The surface that this antibody Fv covered on BtrV, a putative anti-sigma factor antagonist from Bordetella bronchiseptica, was mostly helical. Leucines, isoleucines, valines and a phenylalanine formed a hydrophobic patch, with charged and polar side chains around it.

The target sequence: MKLTMDKIDGMLIACLQGVVNSANAEQLEAELAAQVDKGERRVVLDLGRLDYISSAGLRVVLLVAKQLRQVQGELVLCELKPHVREVFEISGFLSIFPVANSREAAAAAFKTALPR

The starting Fv: VH: EVQLVESGGGLVQPGGSLRLSCAASGFTFRRYLMNWVRQAPGKGLEWVGEIEMKVFGYTTHYAESVKGRFTISRDDSKNSLYLQMNSLKTEDTAVYYCARFGWFDLLLAFLGITDMPWGQGTTVTVSS VL: DIVMTQTPLSLSVTPGQPASISCKSSQSLLLYRLVNMLNWVLQKPGQSPQRLIYEGSNRASGVPDRFSGSGSGTDFTLKISRVEAEDVGVYYCMQSKDLPTFGQGTKLEIK

The predicted pose of the binder on its target:
Amino acid sequence: MKLTMDKIDGMLIACLQGVVNSANAEQLEAELAAQVDKGERRVVLDLGRLDYISSAGLRVVLLVAKQLRQVQGELVLCELKPHVREVFEISGFLSIFPVANSREAAAAAFKTALPR
Amino acid sequence: EVQLVESGGGLVQPGGSLRLSCAASGFTFRRYLMNWVRQAPGKGLEWVGEIEMKVFGYTTHYAESVKGRFTISRDDSKNSLYLQMNSLKTEDTAVYYCARFGWFDLLLAFLGITDMPWGQGTTVTVSS
Amino acid sequence: DIVMTQTPLSLSVTPGQPASISCKSSQSLLLYRLVNMLNWVLQKPGQSPQRLIYEGSNRASGVPDRFSGSGSGTDFTLKISRVEAEDVGVYYCMQSKDLPTFGQGTKLEIK
Repeated sequence: MKLTMDKIDGMLIACLQGVVNSANAEQLEAELAAQVDKGERRVVLDLGRLDYISSAGLRVVLLVAKQLRQVQGELVLCELKPHVREVFEISGFLSIFPVANSREAAAAAFKTALPR
Repeated sequence: EVQLVESGGGLVQPGGSLRLSCAASGFTFRRYLMNWVRQAPGKGLEWVGEIEMKVFGYTTHYAESVKGRFTISRDDSKNSLYLQMNSLKTEDTAVYYCARFGWFDLLLAFLGITDMPWGQGTTVTVSS
Repeated sequence: DIVMTQTPLSLSVTPGQPASISCKSSQSLLLYRLVNMLNWVLQKPGQSPQRLIYEGSNRASGVPDRFSGSGSGTDFTLKISRVEAEDVGVYYCMQSKDLPTFGQGTKLEIK
């Protein structure tokens, strides 16, 4: 898997591509957690290039969201393609995470007021 | 109300087979990894195995003590969990519980759901 | 497999007095430096197990505040500030970081 980062308007855009499974879930967590440790609070996880995510990968998403909540931050998901969207839906994730159609729409999907 | 009800326990001779069932209600069964846990008379709890939800291919894992002899399956249309036990040994004598717990507990905690449902258990006795 | 070791295995307590149970794991239960994947469950006489504590220190719904969990990594403690008669049973720690495993159990009795 490959993770690329971009910062736009006070949001961190983390673009995840390829396959997330038990073999690489720990590395994914470490990279995302490091950004929260550095002070990122409004994180968008762009899943548009994600081909597959296992339960180990979903556990990482939950843990990063928990880390963000502890520091009054928030995680937004975007670009869910049909097969990945199904995994998130069936697993119950769409009931707790805001979802945007695109990176451009992500600012409106945060439940808290935008930073000044 | 969340409910889990095991059935199918009984007396069986060593080397025999037995199939346990667990009927689930009060929650969307297909969305959860499910477990079998056993307790031998006067002993502690021992995890037996688990089965994932369909979206993760119904993947199963087992305790080493039962691997190759026990098979977990589920029928989501019937909200039912099963344990097929073959080549039974006297040390398999226990009360068998089905239980809902797993990695999704992290998700449930976000929703304020913190209970861990267990059934009442069904007794399996393996003796001559 | 992660081995869970409880001490003591048996505890006899005067009503109103505190109780403490230790659980040690053979590997860290701290998942990604954020969440301890440790549960405490109670099995009362003739009943199925019930969760008391999740994620090392959080009380499950309906659990009285006299129960508290603490610790991190490999060392965890369940405390009961004032033991009541309804607290009798066997207490287990259980890890869910990997394939689940239980401690041996601690039987709590009232003197």

All structures and binding outcomes here were computed, and none was measured. Residues are numbered sequentially along each chain, not by an antibody scheme. Each variant was compared with the parent sequence, meaning the best design up to that point.

Histidine in place of heavy-chain Phe56, in CDR-H2, was predicted to be neutral for binding. Phenylalanine lay against the target's Ser54, Ser55, Leu58 and Val87. Histidine kept the serines and hydrogen-bonded to the Ser55 backbone, which may have offset the lost hydrophobic contacts.

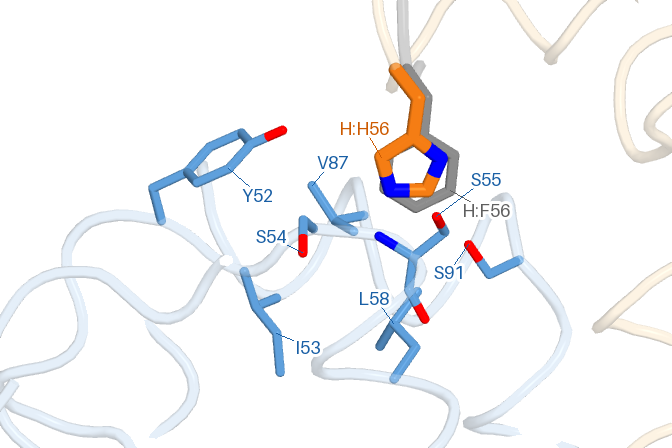
Histidine (orange) in place of heavy-chain Phe56 (gray), with target residues including Ser54, Ser55, Leu58 and Val87 in blue. The close-ups each come from a single predicted structure, whose polar contacts are dashed; the text follows the consensus of the predictions, so the two can differ.

For modelled binding, aspartate in place of light-chain Glu55 was inconsequential. The CDR-L2 glutamate formed a salt bridge with the target's Lys66, which the shorter aspartate hardly reached. That bridge apparently contributed little.

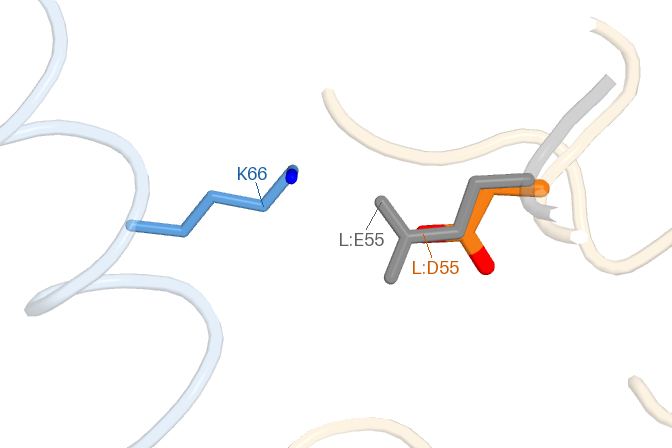
Aspartate in place of light-chain Glu55, beside target Lys66.

With lysine in place of heavy-chain Arg31, predicted affinity held. Both long, positive side chains only grazed the target's Ile90 from CDR-H1, and arginine also brushed Glu89, so there was little to lose.

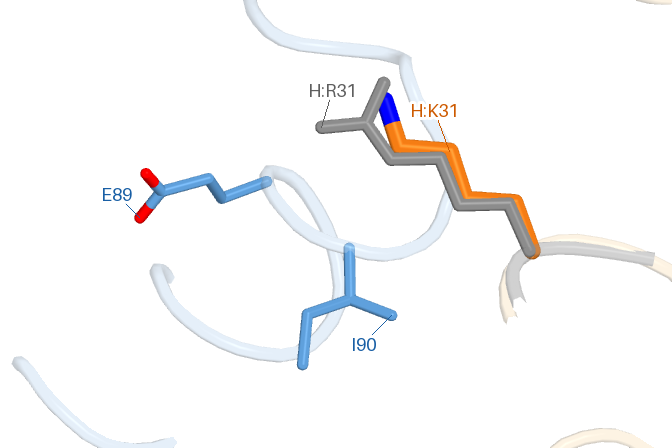
Lysine in place of heavy-chain Arg31, near target Glu89 and Ile90.

Aspartate in place of light-chain Ser96, in CDR-L3, was not expected to alter affinity. A negative charge might have attracted the target's Arg59, but aspartate, like serine, made only glancing contact with it.

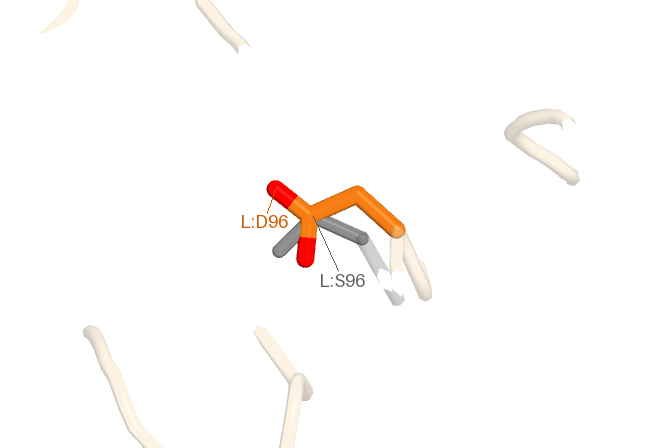
Aspartate in place of light-chain Ser96, with no target residue close enough to draw.

Tyrosine in place of the same Ser96 was computed to be neutral. The larger ring found no lasting contact with the target, suggesting that this side chain lay outside the working interface.

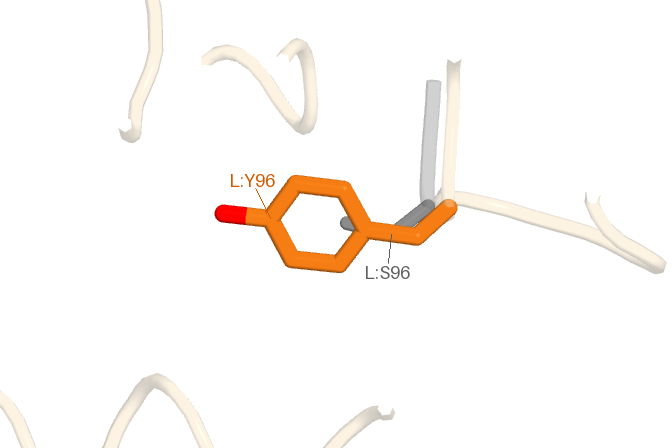
Tyrosine in place of light-chain Ser96, with no target residue in drawing range.

For predicted binding, tryptophan in place of heavy-chain Arg31 was harmful. It rested against the target's Ile90 and hydrogen-bonded to its backbone, a closer engagement than arginine's. However, heavy-chain Leu106 lost contact with target Arg59, and light-chain Leu34 with target Leu63. Accommodating the bulky ring may have cost more elsewhere than it gained locally.

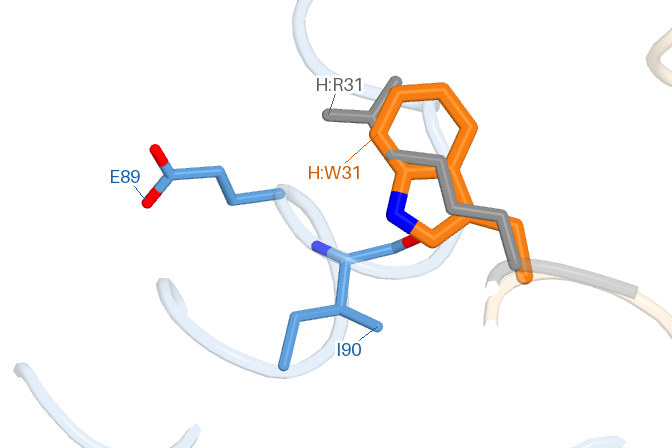
Tryptophan in place of heavy-chain Arg31, near target Glu89 and Ile90.

With phenylalanine in place of heavy-chain Trp103, in CDR-H3, modelled affinity fell. Both rings met the target's Ser55, Leu58, Arg59 and Phe93, so the partners alone did not explain the drop. The smaller ring may have filled the site less fully, and elsewhere heavy-chain Phe56 slipped away from target Leu58.

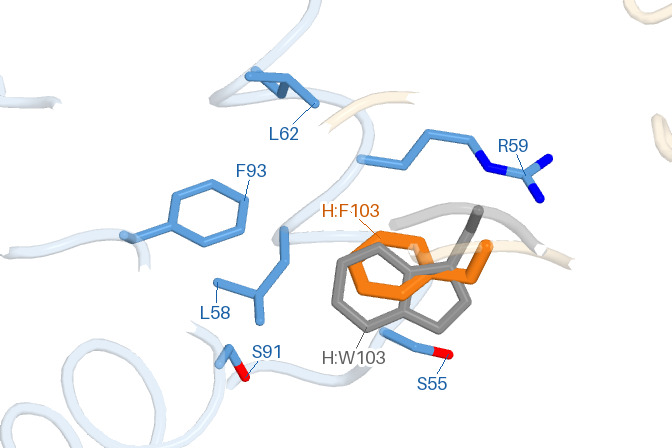
Phenylalanine in place of heavy-chain Trp103, among target Ser55, Leu58, Arg59 and Phe93.

Asparagine in place of light-chain Leu34, in CDR-L1, was expected to raise affinity slightly. Leucine touched the target's Leu63 and Gln67, while asparagine kept only Leu63. With no contact gained, the small benefit had no clear structural explanation. This variant became the parent sequence.

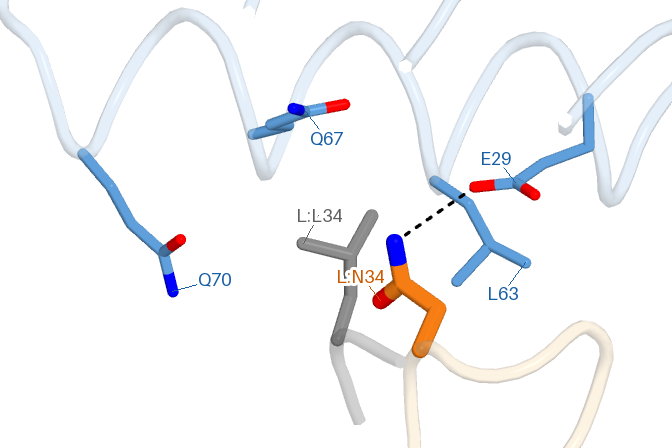
Asparagine in place of light-chain Leu34, near target Leu63, Gln67 and Gln70.

Isoleucine in place of heavy-chain Trp103 was predicted to be unfavorable. It retained the target's Ser55 and Arg59 but lost Leu58. Neighboring heavy-chain Phe104 picked up target Ser55, Leu58 and Phe93 without rescuing the result. Since phenylalanine had also fallen short, the site probably favored the full breadth of tryptophan's indole.

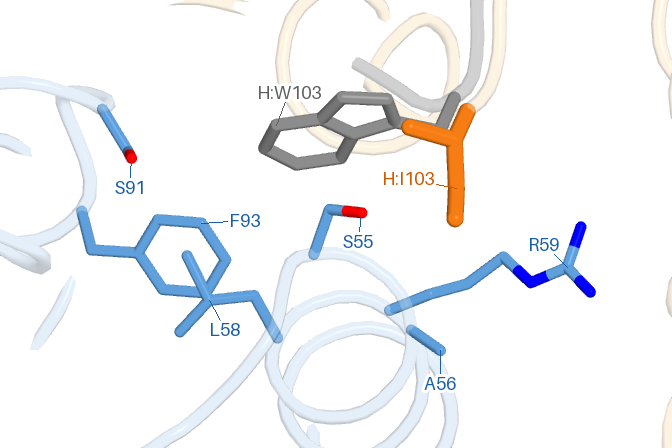
Isoleucine in place of heavy-chain Trp103, among target Ser55, Leu58, Arg59 and Phe93.

For computed binding, phenylalanine in place of heavy-chain Leu107 made little difference. The ring kept this CDR-H3 leucine's contacts with the target's Leu62, Phe93 and Ile96, and added Gly92. That part of the patch seemed to accept either hydrophobic shape, and leucine stayed.

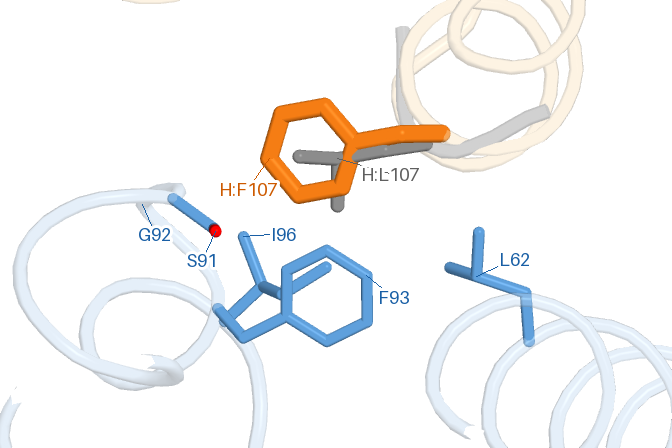
Phenylalanine in place of heavy-chain Leu107, with target Leu62, Gly92, Phe93 and Ile96.

With glycine in place of light-chain Tyr32, predicted affinity rose. Tyrosine had spread across the target's Ala25, Glu26, Glu29, Val60 and Leu63, whereas glycine only skimmed Glu29 and Leu63. Nearby, though, light-chain Arg33 gained contact with target Ala33, and light-chain Val35 with target Lys66. Removing the ring, or freeing the backbone, may have let CDR-L1 settle more comfortably. The replacement was carried forward.

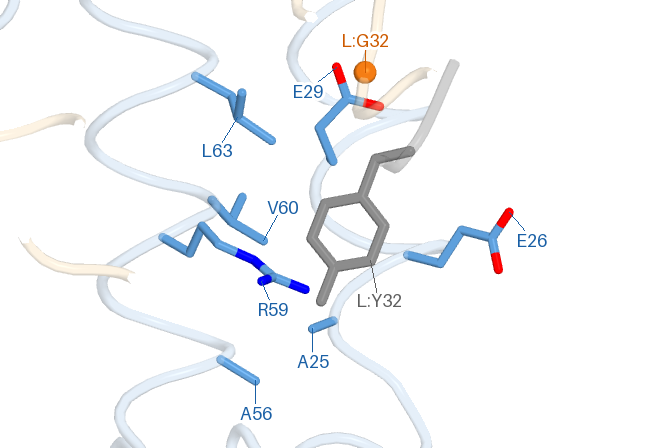
Glycine in place of light-chain Tyr32, near target Ala25, Glu26, Glu29, Val60 and Leu63.

Serine in place of heavy-chain Arg31 was expected to raise affinity. In this parent sequence, arginine hydrogen-bonded to the backbone of the target's Ile90, and serine did the same, so the contacts did not account for the gain. One reading, consistent with the earlier lysine and tryptophan variants, was that a small residue made the bond with less bulk to accommodate. Serine joined the parent sequence.

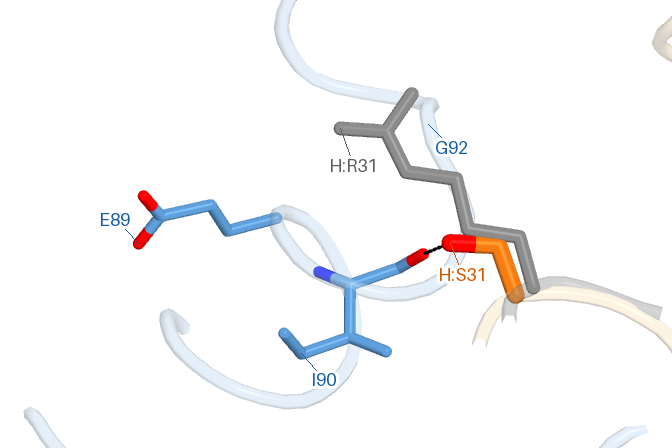
Serine in place of heavy-chain Arg31, near target Glu89, Ile90 and Gly92.

On the updated parent sequence, histidine in place of heavy-chain Phe56 was modelled as neutral. It again kept the target's Ser54 and Ser55 and gave up Leu58 and Val87, this time hydrogen-bonding to the Ile53 backbone. Trading hydrophobic contact for a polar bond appeared to break even, and phenylalanine remained.

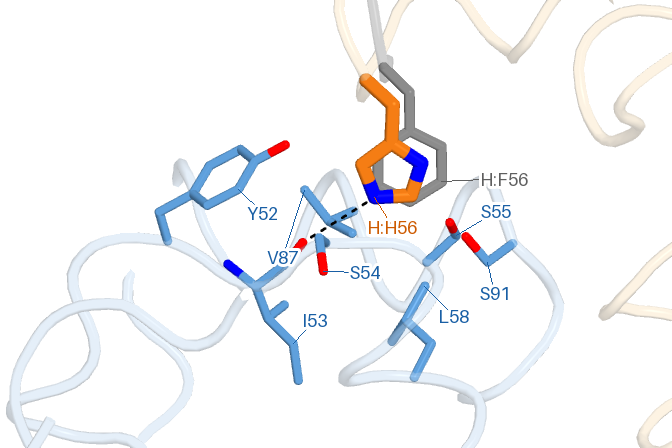
Histidine in place of heavy-chain Phe56, with target Ile53, Ser54, Ser55, Leu58 and Val87.

For predicted binding, threonine in place of light-chain Ser96 was inconsequential. Despite its extra methyl group, it stayed on the fringe of the target's Arg59, just as serine had.

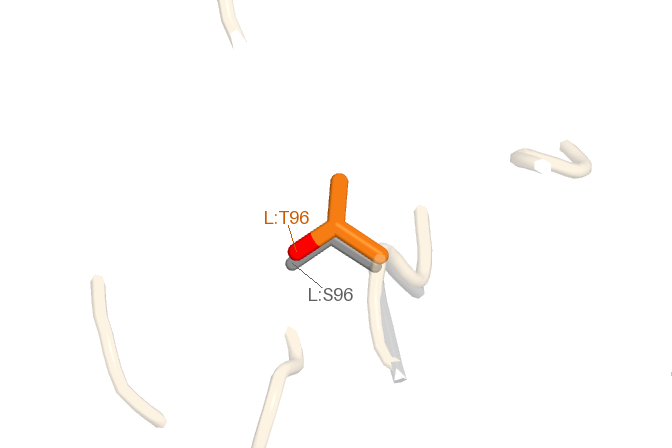
Threonine in place of light-chain Ser96, with no target residue near enough to show.

With leucine back in place of light-chain Asn34, computed affinity held. Asparagine had by now formed a hydrogen bond with the target's Gln70. Leucine exchanged it for contact with Leu63, Lys66 and Gln67, while light-chain Arg33 lost its salt bridge to target Asp37. Asparagine stayed, although its earlier slight advantage did not show in this setting.

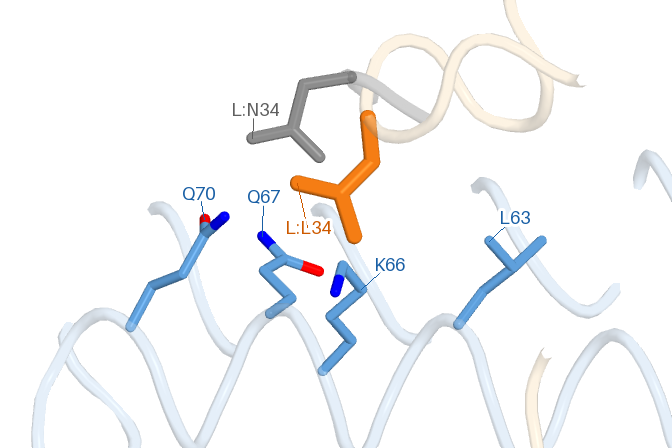
Leucine in place of light-chain Asn34, beside target Leu63, Lys66, Gln67 and Gln70.

Glutamate in place of heavy-chain Asp105 was not expected to alter affinity. Although this position sat among the contact residues of CDR-H3, neither acid engaged the target consistently, and the replacement preserved the charge.

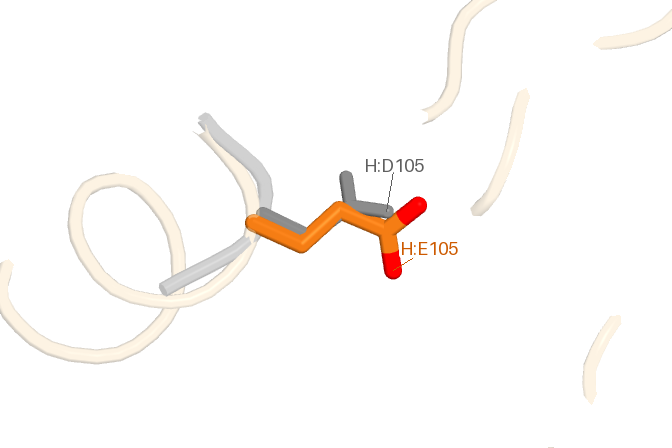
Glutamate in place of heavy-chain Asp105, with no target residue close enough to draw.

Aspartate in place of heavy-chain Phe110 was predicted to be unfavorable. The CDR-H3 ring had lain across the target's Leu62, Ala65, Lys66, Arg69 and Ile96. Aspartate formed a salt bridge with Arg69 and lost the rest. The charge pair probably could not repay the loss of so much buried nonpolar surface.

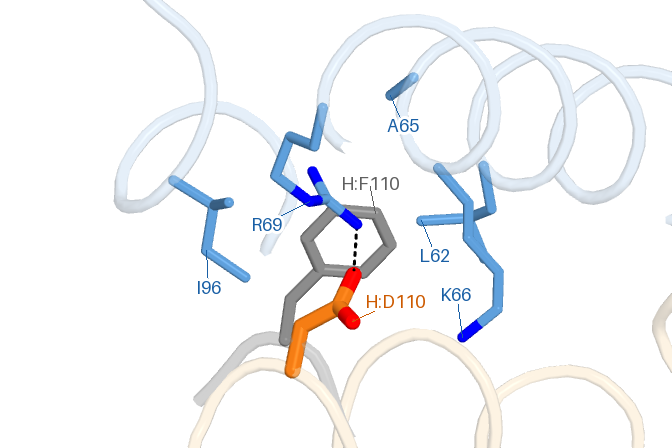
Aspartate in place of heavy-chain Phe110, among target Leu62, Ala65, Lys66, Arg69 and Ile96.

The best design carried serine in place of heavy-chain Arg31, glycine in place of light-chain Tyr32 and asparagine in place of light-chain Leu34. Its predicted binding was far better than that of the starting Fv, and its interface was modelled with confidence.

The final Fv: VH: EVQLVESGGGLVQPGGSLRLSCAASGFTFRSYLMNWVRQAPGKGLEWVGEIEMKVFGYTTHYAESVKGRFTISRDDSKNSLYLQMNSLKTEDTAVYYCARFGWFDLLLAFLGITDMPWGQGTTVTVSS VL: DIVMTQTPLSLSVTPGQPASISCKSSQSLLLGRNVNMLNWVLQKPGQSPQRLIYEGSNRASGVPDRFSGSGSGTDFTLKISRVEAEDVGVYYCMQSKDLPTFGQGTKLEIK

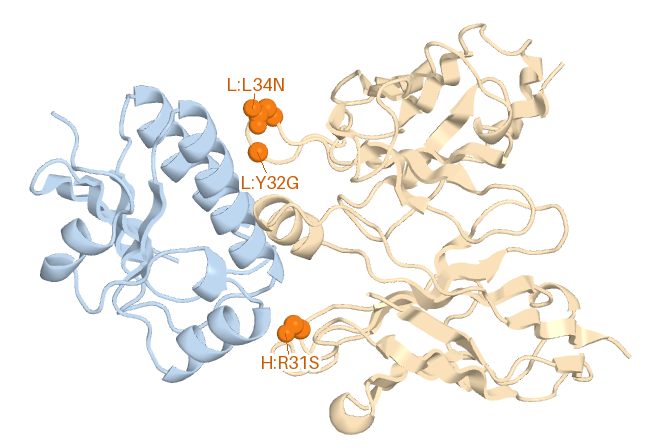
The final complex, with the target in pale blue, the binder in pale orange and the side chains that differ from the start as orange spheres.

Overall, the predictions favored a hydrophobic CDR-H3 over the target's Leu58, Leu62, Phe93 and Ile96. On the heavy chain, that meant tryptophan at 103, phenylalanine at 110 and either leucine or phenylalanine at 107, supported by Leu106 and Leu111, which were never varied. Heavy-chain position 56 accepted phenylalanine or histidine.

Around that core, the predictions favored small residues: serine at heavy-chain 31, by the backbone of target Ile90, and glycine at light-chain 32, by target Glu29 and Leu63. Asparagine at light-chain 34 was at most a mild preference, and light-chain 55 and 96 and heavy-chain 105 tolerated the replacements tried. The changes to avoid, by these predictions, all lay on the heavy chain: shrinking Trp103, putting tryptophan at 31 and trading the ring of Phe110 for a short acid.